Antibody mutations against an ArsR family regulator

The target is an ArsR family DNA-binding transcriptional regulator from Bacteroidota: MRRDVFQAIADPTRREIIGLLAQQPLHLNAVADQFDISRPAISKHIKILTQCGLVKIRKQGRERFCEPSYDALSEVAQWTLQYRHFWNEKLDALDQFLSKP

The starting antibody Fv, with heavy (H:) and light (L:) chains each numbered sequentially: VH: QVQLVQSGAEVKKPGASVKVSCKASGYDFLYSNIHWVRQAPGQGLEWMGRIKRSTGETKYAPRLQDRVTMTRDTSTSTVYMELSSLRSEDTAVYYCARLGNSGFGYWGQGTTVTVSS VL: DVVMTQSPLSLPVTLGQPASISCKSSQSLVDKEGATMLNWFQQRPGQSPRRLIYEVSNRDSGVPDRFSGSGSGTDFTLKISRVEAEDVGVYYCMQNLQSPWTFGQGTRLEIK

Predicted starting complex, target first:
Amino acid sequence: MRRDVFQAIADPTRREIIGLLAQQPLHLNAVADQFDISRPAISKHIKILTQCGLVKIRKQGRERFCEPSYDALSEVAQWTLQYRHFWNEKLDALDQFLSKP
Amino acid sequence: QVQLVQSGAEVKKPGASVKVSCKASGYDFLYSNIHWVRQAPGQGLEWMGRIKRSTGETKYAPRLQDRVTMTRDTSTSTVYMELSSLRSEDTAVYYCARLGNSGFGYWGQGTTVTVSS
Amino acid sequence: DVVMTQSPLSLPVTLGQPASISCKSSQSLVDKEGATMLNWFQQRPGQSPRRLIYEVSNRDSGVPDRFSGSGSGTDFTLKISRVEAEDVGVYYCMQNLQSPWTFGQGTRLEIK
Repeated sequence: MRRDVFQAIADPTRREIIGLLAQQPLHLNAVADQFDISRPAISKHIKILTQCGLVKIRKQGRERFCEPSYDALSEVAQWTLQYRHFWNEKLDALDQFLSKP
Repeated sequence: QVQLVQSGAEVKKPGASVKVSCKASGYDFLYSNIHWVRQAPGQGLEWMGRIKRSTGETKYAPRLQDRVTMTRDTSTSTVYMELSSLRSEDTAVYYCARLGNSGFGYWGQGTTVTVSS
Repeated sequence: DVVMTQSPLSLPVTLGQPASISCKSSQSLVDKEGATMLNWFQQRPGQSPRRLIYEVSNRDSGVPDRFSGSGSGTDFTLKISRVEAEDVGVYYCMQNLQSPWTFGQGTRLEIK
């Protein structure tokens, strides 16, 4: 079973990890270098992100490469889109106001 | 290669403030935390705090939190440590450091701050 | 604050002989994941400190294998299997489990 992506991204450390990996793939140890917590604690965050489909682990010999994966991102996007009508109505109202002679 | 280069030595009077800079070079350094550690003459090491370079978030040692401010300038890859209301006890060498948990630790060359009348 | 206590504070050693430095913490340094947040630093005369060991026993890159760390919970040891002239300096243990991070008093290693 895939882990709930919303629970995974609720943690600010996991959101920061995603941001780092979006810029470039990193070895697990290089990810750990960016934080004040233990290597096993970072590995646990990476595991959670992998289980929800936001990170892939590529093993090359003994090294673990963390890569971004966007499998779960569509679920987040679809969730936010249910509120699109609200924002479109607000923008339409603003547009009508600004277009008045 | 990561390098941390600090600003030069400073002489201050009691009650003044000092602002020490630490410039980082290296491709991924924007995301590393920078720690500040000081060493009074003939004494051991004292952790002062750290700043997250990615967000600007800070954490300070409780003993110093009323007098220390750490800031960053992402455009120059530089972090700053400012210590106010200086006392003679603040005379020390001030180091910036990257104290990671995964096999890398880099220290700046140190900045001597002397507080005297 | 976690108090870190080193012994001895001064350690004269003959070249080629082993050296051992003890560090005790006032409370456990084990985190939720079972990692022990204990580090060792070396400061050679006139130089910045450098990290030797993290998480009790892991050597940093470029640290000679004559340096080893051990211990658990609150009791830790740094060992140098054969002291060389370049090992002269002050050695500090440091905990990074709880803010504020704290160092031991330092152990000055000298060649006698």

All structures and mutation effects here are computed predictions, not measurements.

1. H:Leu99 has no steady target contact, and H:Gly100 grazes target Asp33. What change in predicted affinity results from H:Leu99 to Asn with H:Gly100 to Ser? Prediction: affinity rises, and this variant becomes the working design. H:Asn99 hydrogen-bonds to the backbone of target Asp33 and Phe35, while H:Asn101 loses its bond to target Ile37 and H:Ser102 its hold on target Asn29 and Asp33. The new bonds may outweigh those losses, though neither mutation is tested alone.

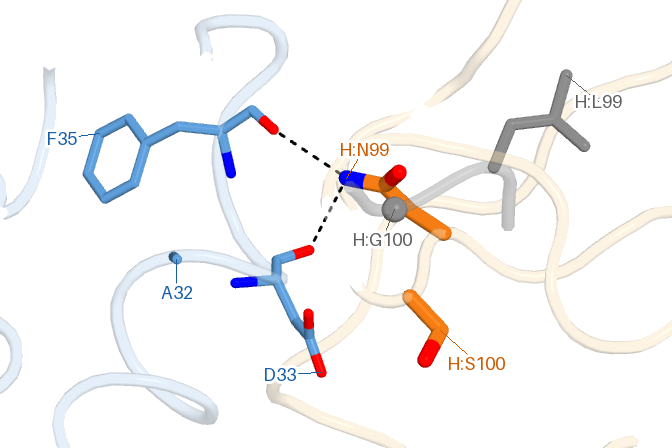
H:Leu99 to Asn and H:Gly100 to Ser, old side chains gray and new ones orange, with target Ala32, Asp33 and Phe35 in blue. In every panel, a dashed line is a polar contact in that particular model; the text counts only contacts that most of the models share.

2. H:Arg53 makes no steady target contact. Would you estimate that H:Arg53 to Pro strengthens, weakens or preserves binding? Prediction: it strengthens binding and is carried forward. Proline makes no steady contact either, but H:Tyr31 gains packing against target Ala30 and loses a backbone hydrogen bond to Gln34. Proline may stiffen the loop in a useful shape.

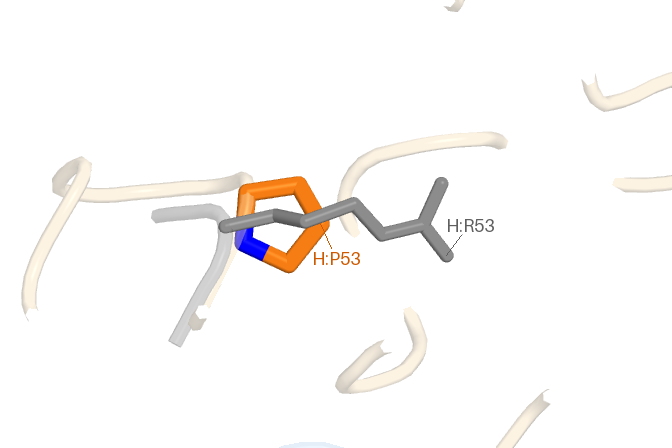
H:Arg53 to Pro, with no target residue near enough to draw.

3. L:Trp101 rests against target Asp36. How does L:Trp101 to Phe look for binding? Prediction: unremarkable, with binding about unchanged, so tryptophan stays. Phenylalanine meets the same residue, suggesting that a smaller ring suffices.

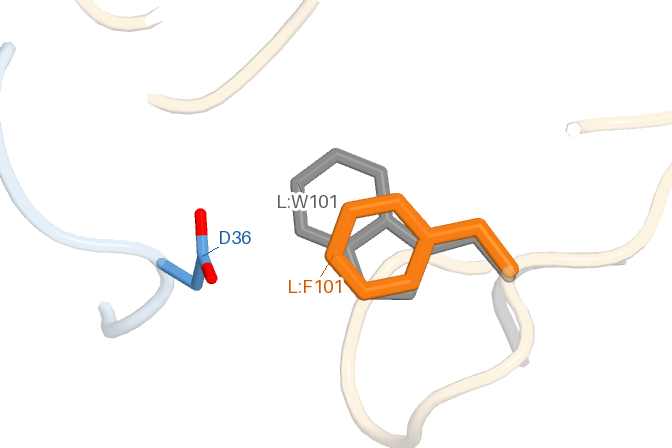
L:Trp101 to Phe beside target Asp36.

4. H:Leu30 brushes target Gln34, and L:Asp31 hydrogen-bonds to target Ser38. What happens to predicted affinity with H:Leu30 to Asp and L:Asp31 to Asn? Prediction: it falls sharply, and both are dropped. The antibody cannot be placed reliably, so contacts cannot show whether adding one charge or removing the other is responsible.

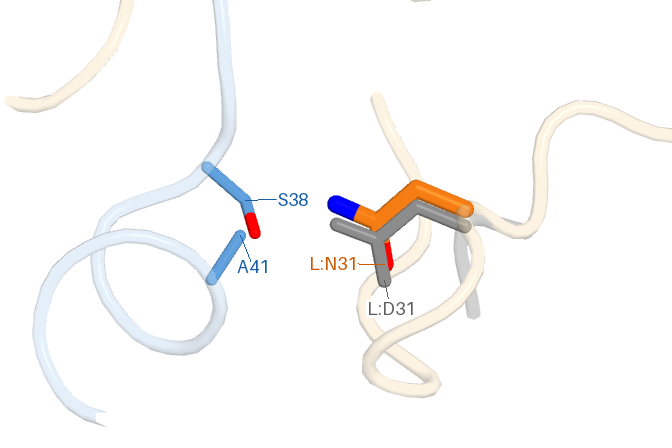
L:Asp31 to Asn, overlaid on the earlier design's pose, with target Ser38 and Ala41.

5. H:Asn33 hydrogen-bonds to target Asp36 and the backbone of Asp33 and Gln34, and lies against Gln34. H:Ser102 skims target Ile37, Ser38 and Arg39. What is your estimate for H:Asn33 to Gln with H:Ser102 to Trp? Prediction: binding weakens greatly, and neither is kept. No dependable pose emerges. A longer amide could misalign the hydrogen bonds, or tryptophan could crowd the interface.

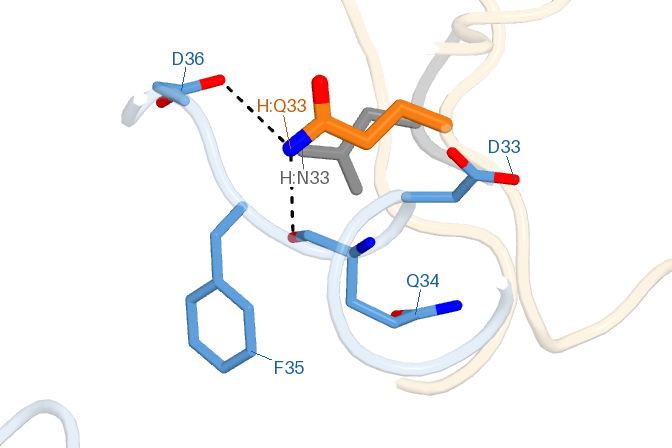
H:Asn33 to Gln with target Asp33, Gln34, Phe35 and Asp36.

6. H:Ser100 only grazes target Asp33. How does returning H:Ser100 to Gly look? Prediction: poor; binding deteriorates, and serine stays. Glycine grazes the same residue, so contacts do not explain the difference. Serine may help by making the loop less flexible.

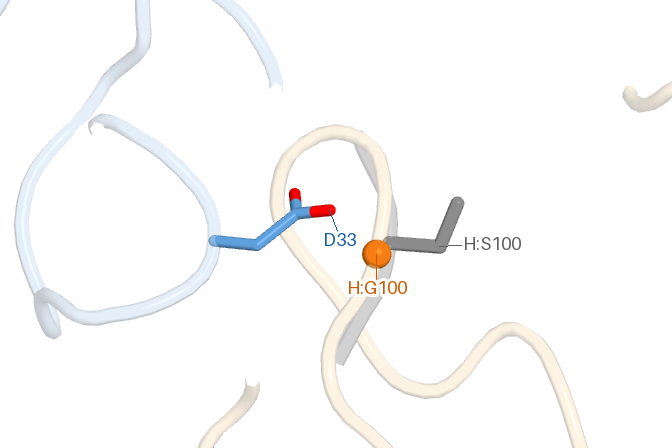
H:Ser100 to Gly near target Asp33.

7. L:Asp31 hydrogen-bonds to target Ser38. How does predicted affinity respond to L:Asp31 to Glu? Prediction: it falls, and aspartate stays. Glutamate keeps the charge and the bond and adds packing on Ser38, so no lost contact accounts for this. The longer side chain may be costlier to hold in place.

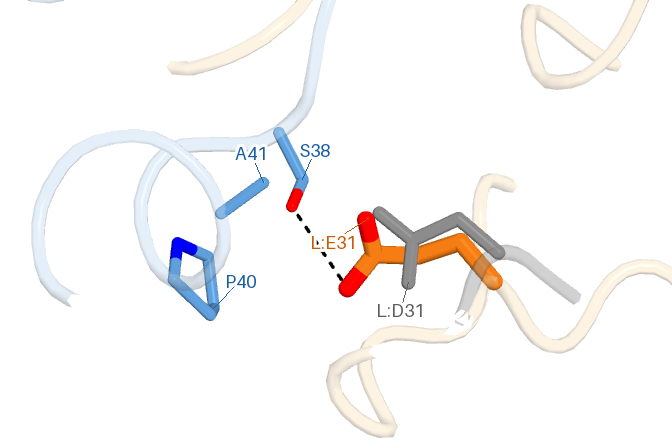
L:Asp31 to Glu with target Ser38, Pro40 and Ala41.

8. L:Glu33 lies against target Pro40, Ala41 and Lys44, forming a salt bridge with the lysine. Would L:Glu33 to Leu strengthen, weaken or preserve binding? Prediction: it weakens binding greatly and is discarded. Leucine touches all three residues but cannot form the bridge, which suggests that the charge pairing is what matters.

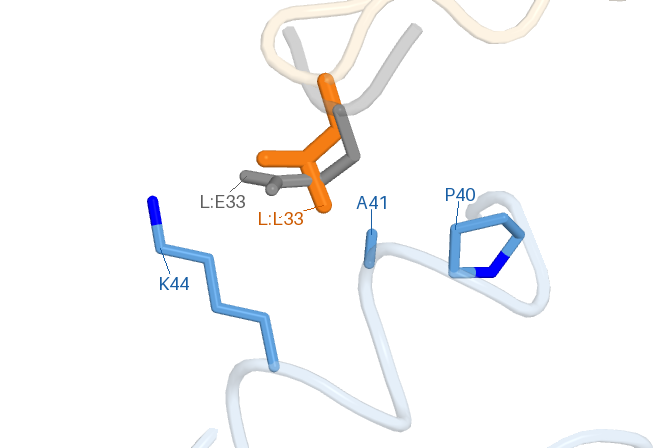
L:Glu33 to Leu with target Pro40, Ala41 and Lys44.

9. H:Asn99 bonds to the backbone of target Asp33 and Phe35, and H:Ser100 brushes Asp33. How does H:Asn99 to Phe with H:Ser100 to Gly look? Prediction: very poor; binding deteriorates sharply, and the working design stands. Phenylalanine trades the backbone bonds for packing on target Asp36. H:Asn33 loses its bond to target Asp33 and its packing on Gln34, while H:Tyr31 shifts from target Ala30 to Gln34. Glycine alone costs less in variant 6, so phenylalanine probably adds harm, its ring being unable to replace the amide's bonds.

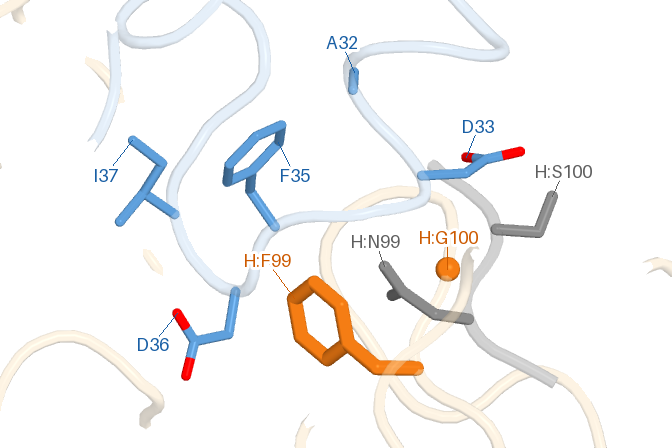
H:Asn99 to Phe and H:Ser100 to Gly with target Asp33, Phe35 and Asp36.

10. H:Ser32 lightly touches target Asp33 and Gln34, while L:Glu33 meets target Pro40 and Ala41 and pairs with Lys44. What change in predicted affinity follows H:Ser32 to Tyr with L:Glu33 to Thr? Prediction: it falls steeply, and neither is retained. The pose is uncertain. Losing the negative charge would fit variant 8, but the bulky tyrosine may also contribute.

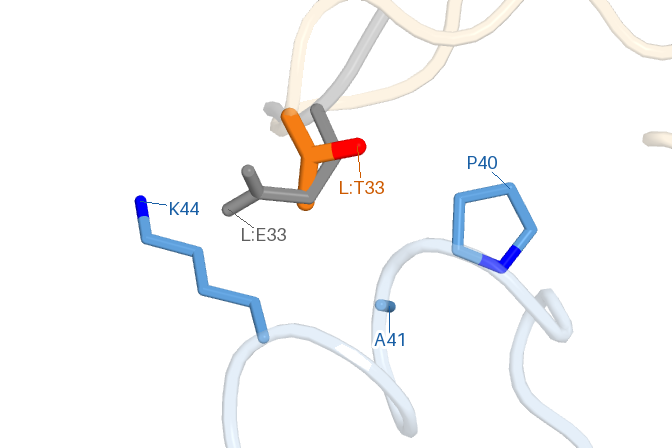
L:Glu33 to Thr with target Pro40, Ala41 and Lys44.

11. H:Asn33 makes hydrogen bonds to target Asp33, Gln34 and Asp36. What is your best estimate for H:Asn33 to Phe? Prediction: binding weakens greatly, so asparagine stays. There is no trustworthy pose to inspect, but a large nonpolar ring plausibly fits badly among these polar groups.

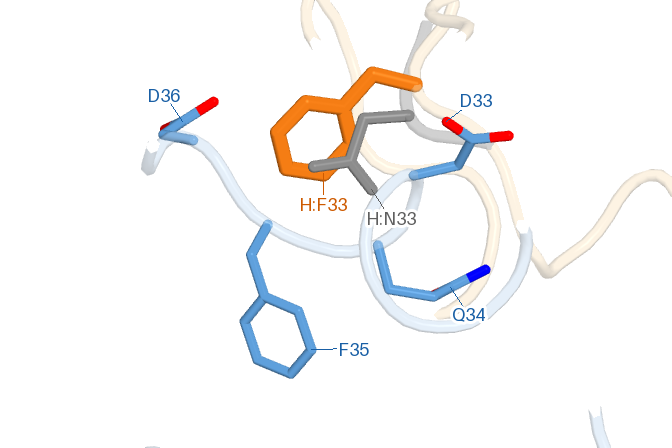
H:Asn33 to Phe with target Asp33 through Asp36.

12. In the working design, L:Glu55 only skims target Arg39 and Pro40. How does L:Glu55 to Tyr look? Prediction: promising; binding improves, and tyrosine is adopted. It packs against target Ser38 and hydrogen-bonds to the Arg39 backbone, apparently offering more than a charge without a steady salt bridge. The gain comes despite H:Tyr31 losing contact with target Gln24 and H:Asn33 its bond to target Asp36.

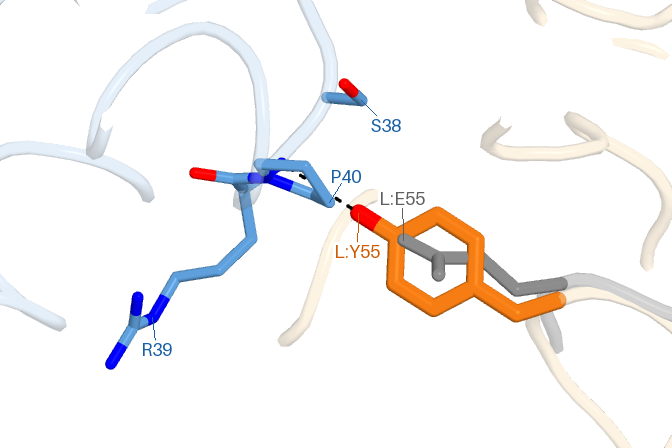
L:Glu55 to Tyr with target Ser38, Arg39 and Pro40.

13. H:Ser54 hydrogen-bonds to target Gln34, and H:Arg98 just reaches target Asp33. Where does predicted affinity go with H:Ser54 to Thr and H:Arg98 to Ser? Prediction: it falls, and the pair is set aside. Threonine exchanges the bond for packing on target Leu20, and H:Ser98 has no steady contact. Removing a positive charge near target Asp33 may hurt, but the two effects are not separated.

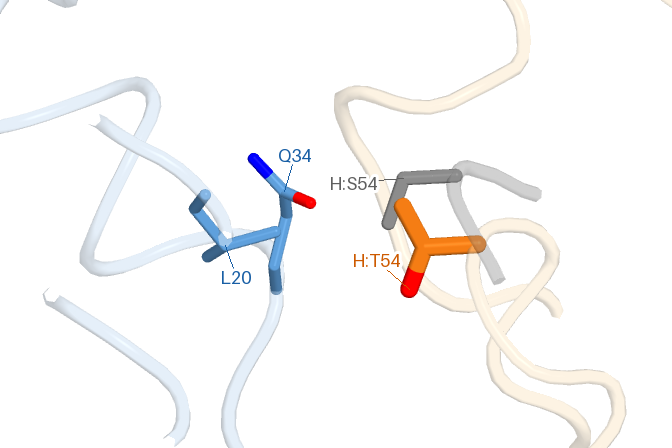
H:Ser54 to Thr with target Leu20 and Gln34.

14. H:Arg50 forms a salt bridge with target Asp36. Would H:Arg50 to Lys strengthen, weaken or preserve binding? Prediction: it weakens binding, so arginine stays. Lysine keeps the bridge and packs on Asp36, which also gains hydrogen bonds from H:Asn33 and H:His35. However, H:Lys59 loses its bridge to that aspartate, and L:Tyr55 its packing on target Ser38. Arginine's broad charged group may organize this cluster better.

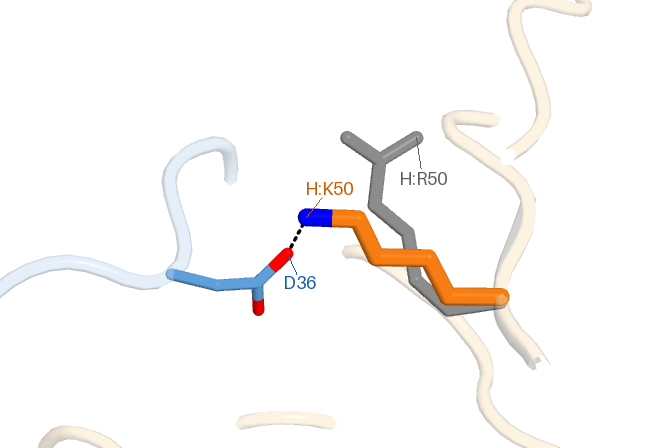
H:Arg50 to Lys beside target Asp36.

15. H:Tyr31 rests on target Leu26 and Ala30, and H:Ser54 bonds to target Gln34. How does H:Tyr31 to His with H:Ser54 to Thr look? Prediction: promising; binding improves, and both join the working design. Histidine keeps both contacts with a smaller ring, and threonine again meets target Leu20, plausibly through its methyl group. This casts suspicion on the arginine mutation in variant 13, although neither mutation here can take sole credit.

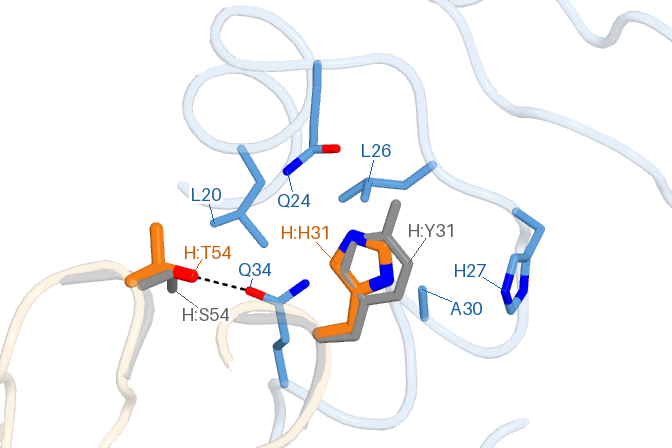
H:Tyr31 to His and H:Ser54 to Thr with target Leu20, Leu26, Ala30 and Gln34.

16. H:Asn33 bonds to the backbone of target Asp33 and Gln34 and leans on Gln34. What change in predicted affinity results from H:Asn33 to Asp? Prediction: it falls sharply, and asparagine remains. No reliable pose is found. Aspartate is similar in size, but its side chain cannot donate a hydrogen bond and is probably repelled by target Asp33 and Asp36.

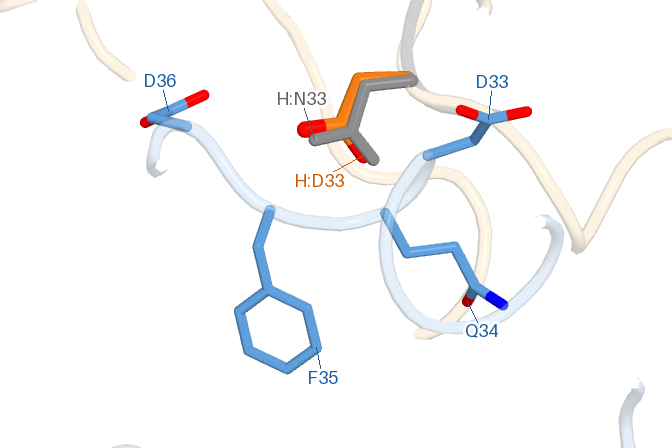
H:Asn33 to Asp, overlaid on the earlier design's pose, with target Asp33 through Asp36.

17. H:His31 sits against target Leu26 and Ala30, and H:Ser102 brushes target Ile37 and Ser38. What is your estimate for H:His31 to Lys with H:Ser102 to Val? Prediction: binding weakens, and neither is kept. Lysine retains only the Leu26 contact, valine packs on Ile37 and Ser38, and H:Arg50 adds packing on target Asp36. Losing the ring over Ala30 may outweigh these gains, though valine could also be responsible.

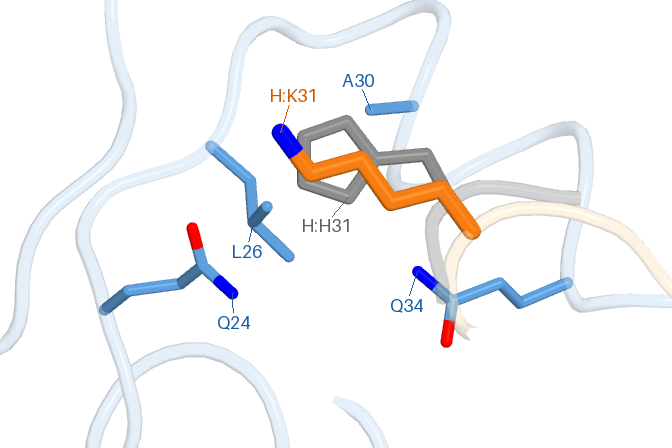
H:His31 to Lys with target Gln24, Leu26, Ala30 and Gln34.

The best design overall is variant 15, predicted to bind far better than the start through a confidently modelled interface. It carries H:Tyr31 to His, H:Arg53 to Pro, H:Ser54 to Thr, H:Leu99 to Asn, H:Gly100 to Ser and L:Glu55 to Tyr.

Its sequence: VH: QVQLVQSGAEVKKPGASVKVSCKASGYDFLHSNIHWVRQAPGQGLEWMGRIKPTTGETKYAPRLQDRVTMTRDTSTSTVYMELSSLRSEDTAVYYCARNSNSGFGYWGQGTTVTVSS VL: DVVMTQSPLSLPVTLGQPASISCKSSQSLVDKEGATMLNWFQQRPGQSPRRLIYYVSNRDSGVPDRFSGSGSGTDFTLKISRVEAEDVGVYYCMQNLQSPWTFGQGTRLEIK

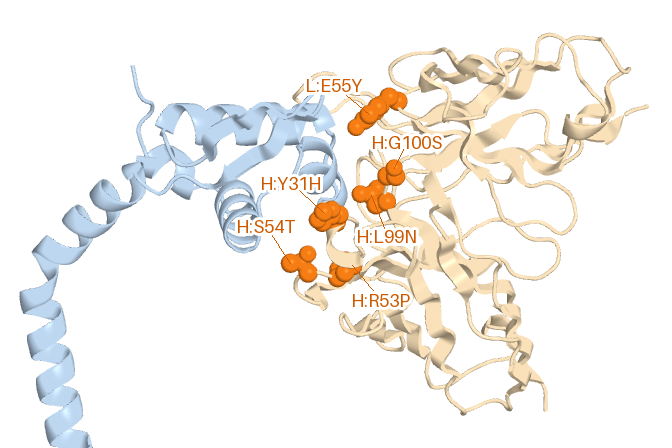
The whole final complex, target pale blue and binder pale orange, with side chains that differ from the start as orange spheres.

What does this target want from a binder? The predictions favor small neutral amides at H:Asn33 and H:Asn99, bonding to the target backbone from Asp33 to Phe35. They favor complementary charges around that stretch: H:Arg50 and H:Lys59 at target Asp36, and L:Glu33 at target Lys44. H:Lys52 also pairs with target Glu16, though neither binder lysine is varied.

Near target Ser38 and Arg39, the short acid L:Asp31 and the aromatic L:Tyr55 are preferred, while either tryptophan or phenylalanine serves at L:101. H:His31 and H:Thr54 together suit the nonpolar target residues Leu20, Leu26 and Ala30. H:Pro53 and H:Ser100 help with little direct contact, perhaps by shaping their loops.

The predictions argue against an acid or a large ring at H:33, a large ring at H:99, and losing the charge at L:33. Even charge-preserving swaps, lysine at H:50 or glutamate at L:31, lower predicted affinity, and extra packing does not reliably compensate.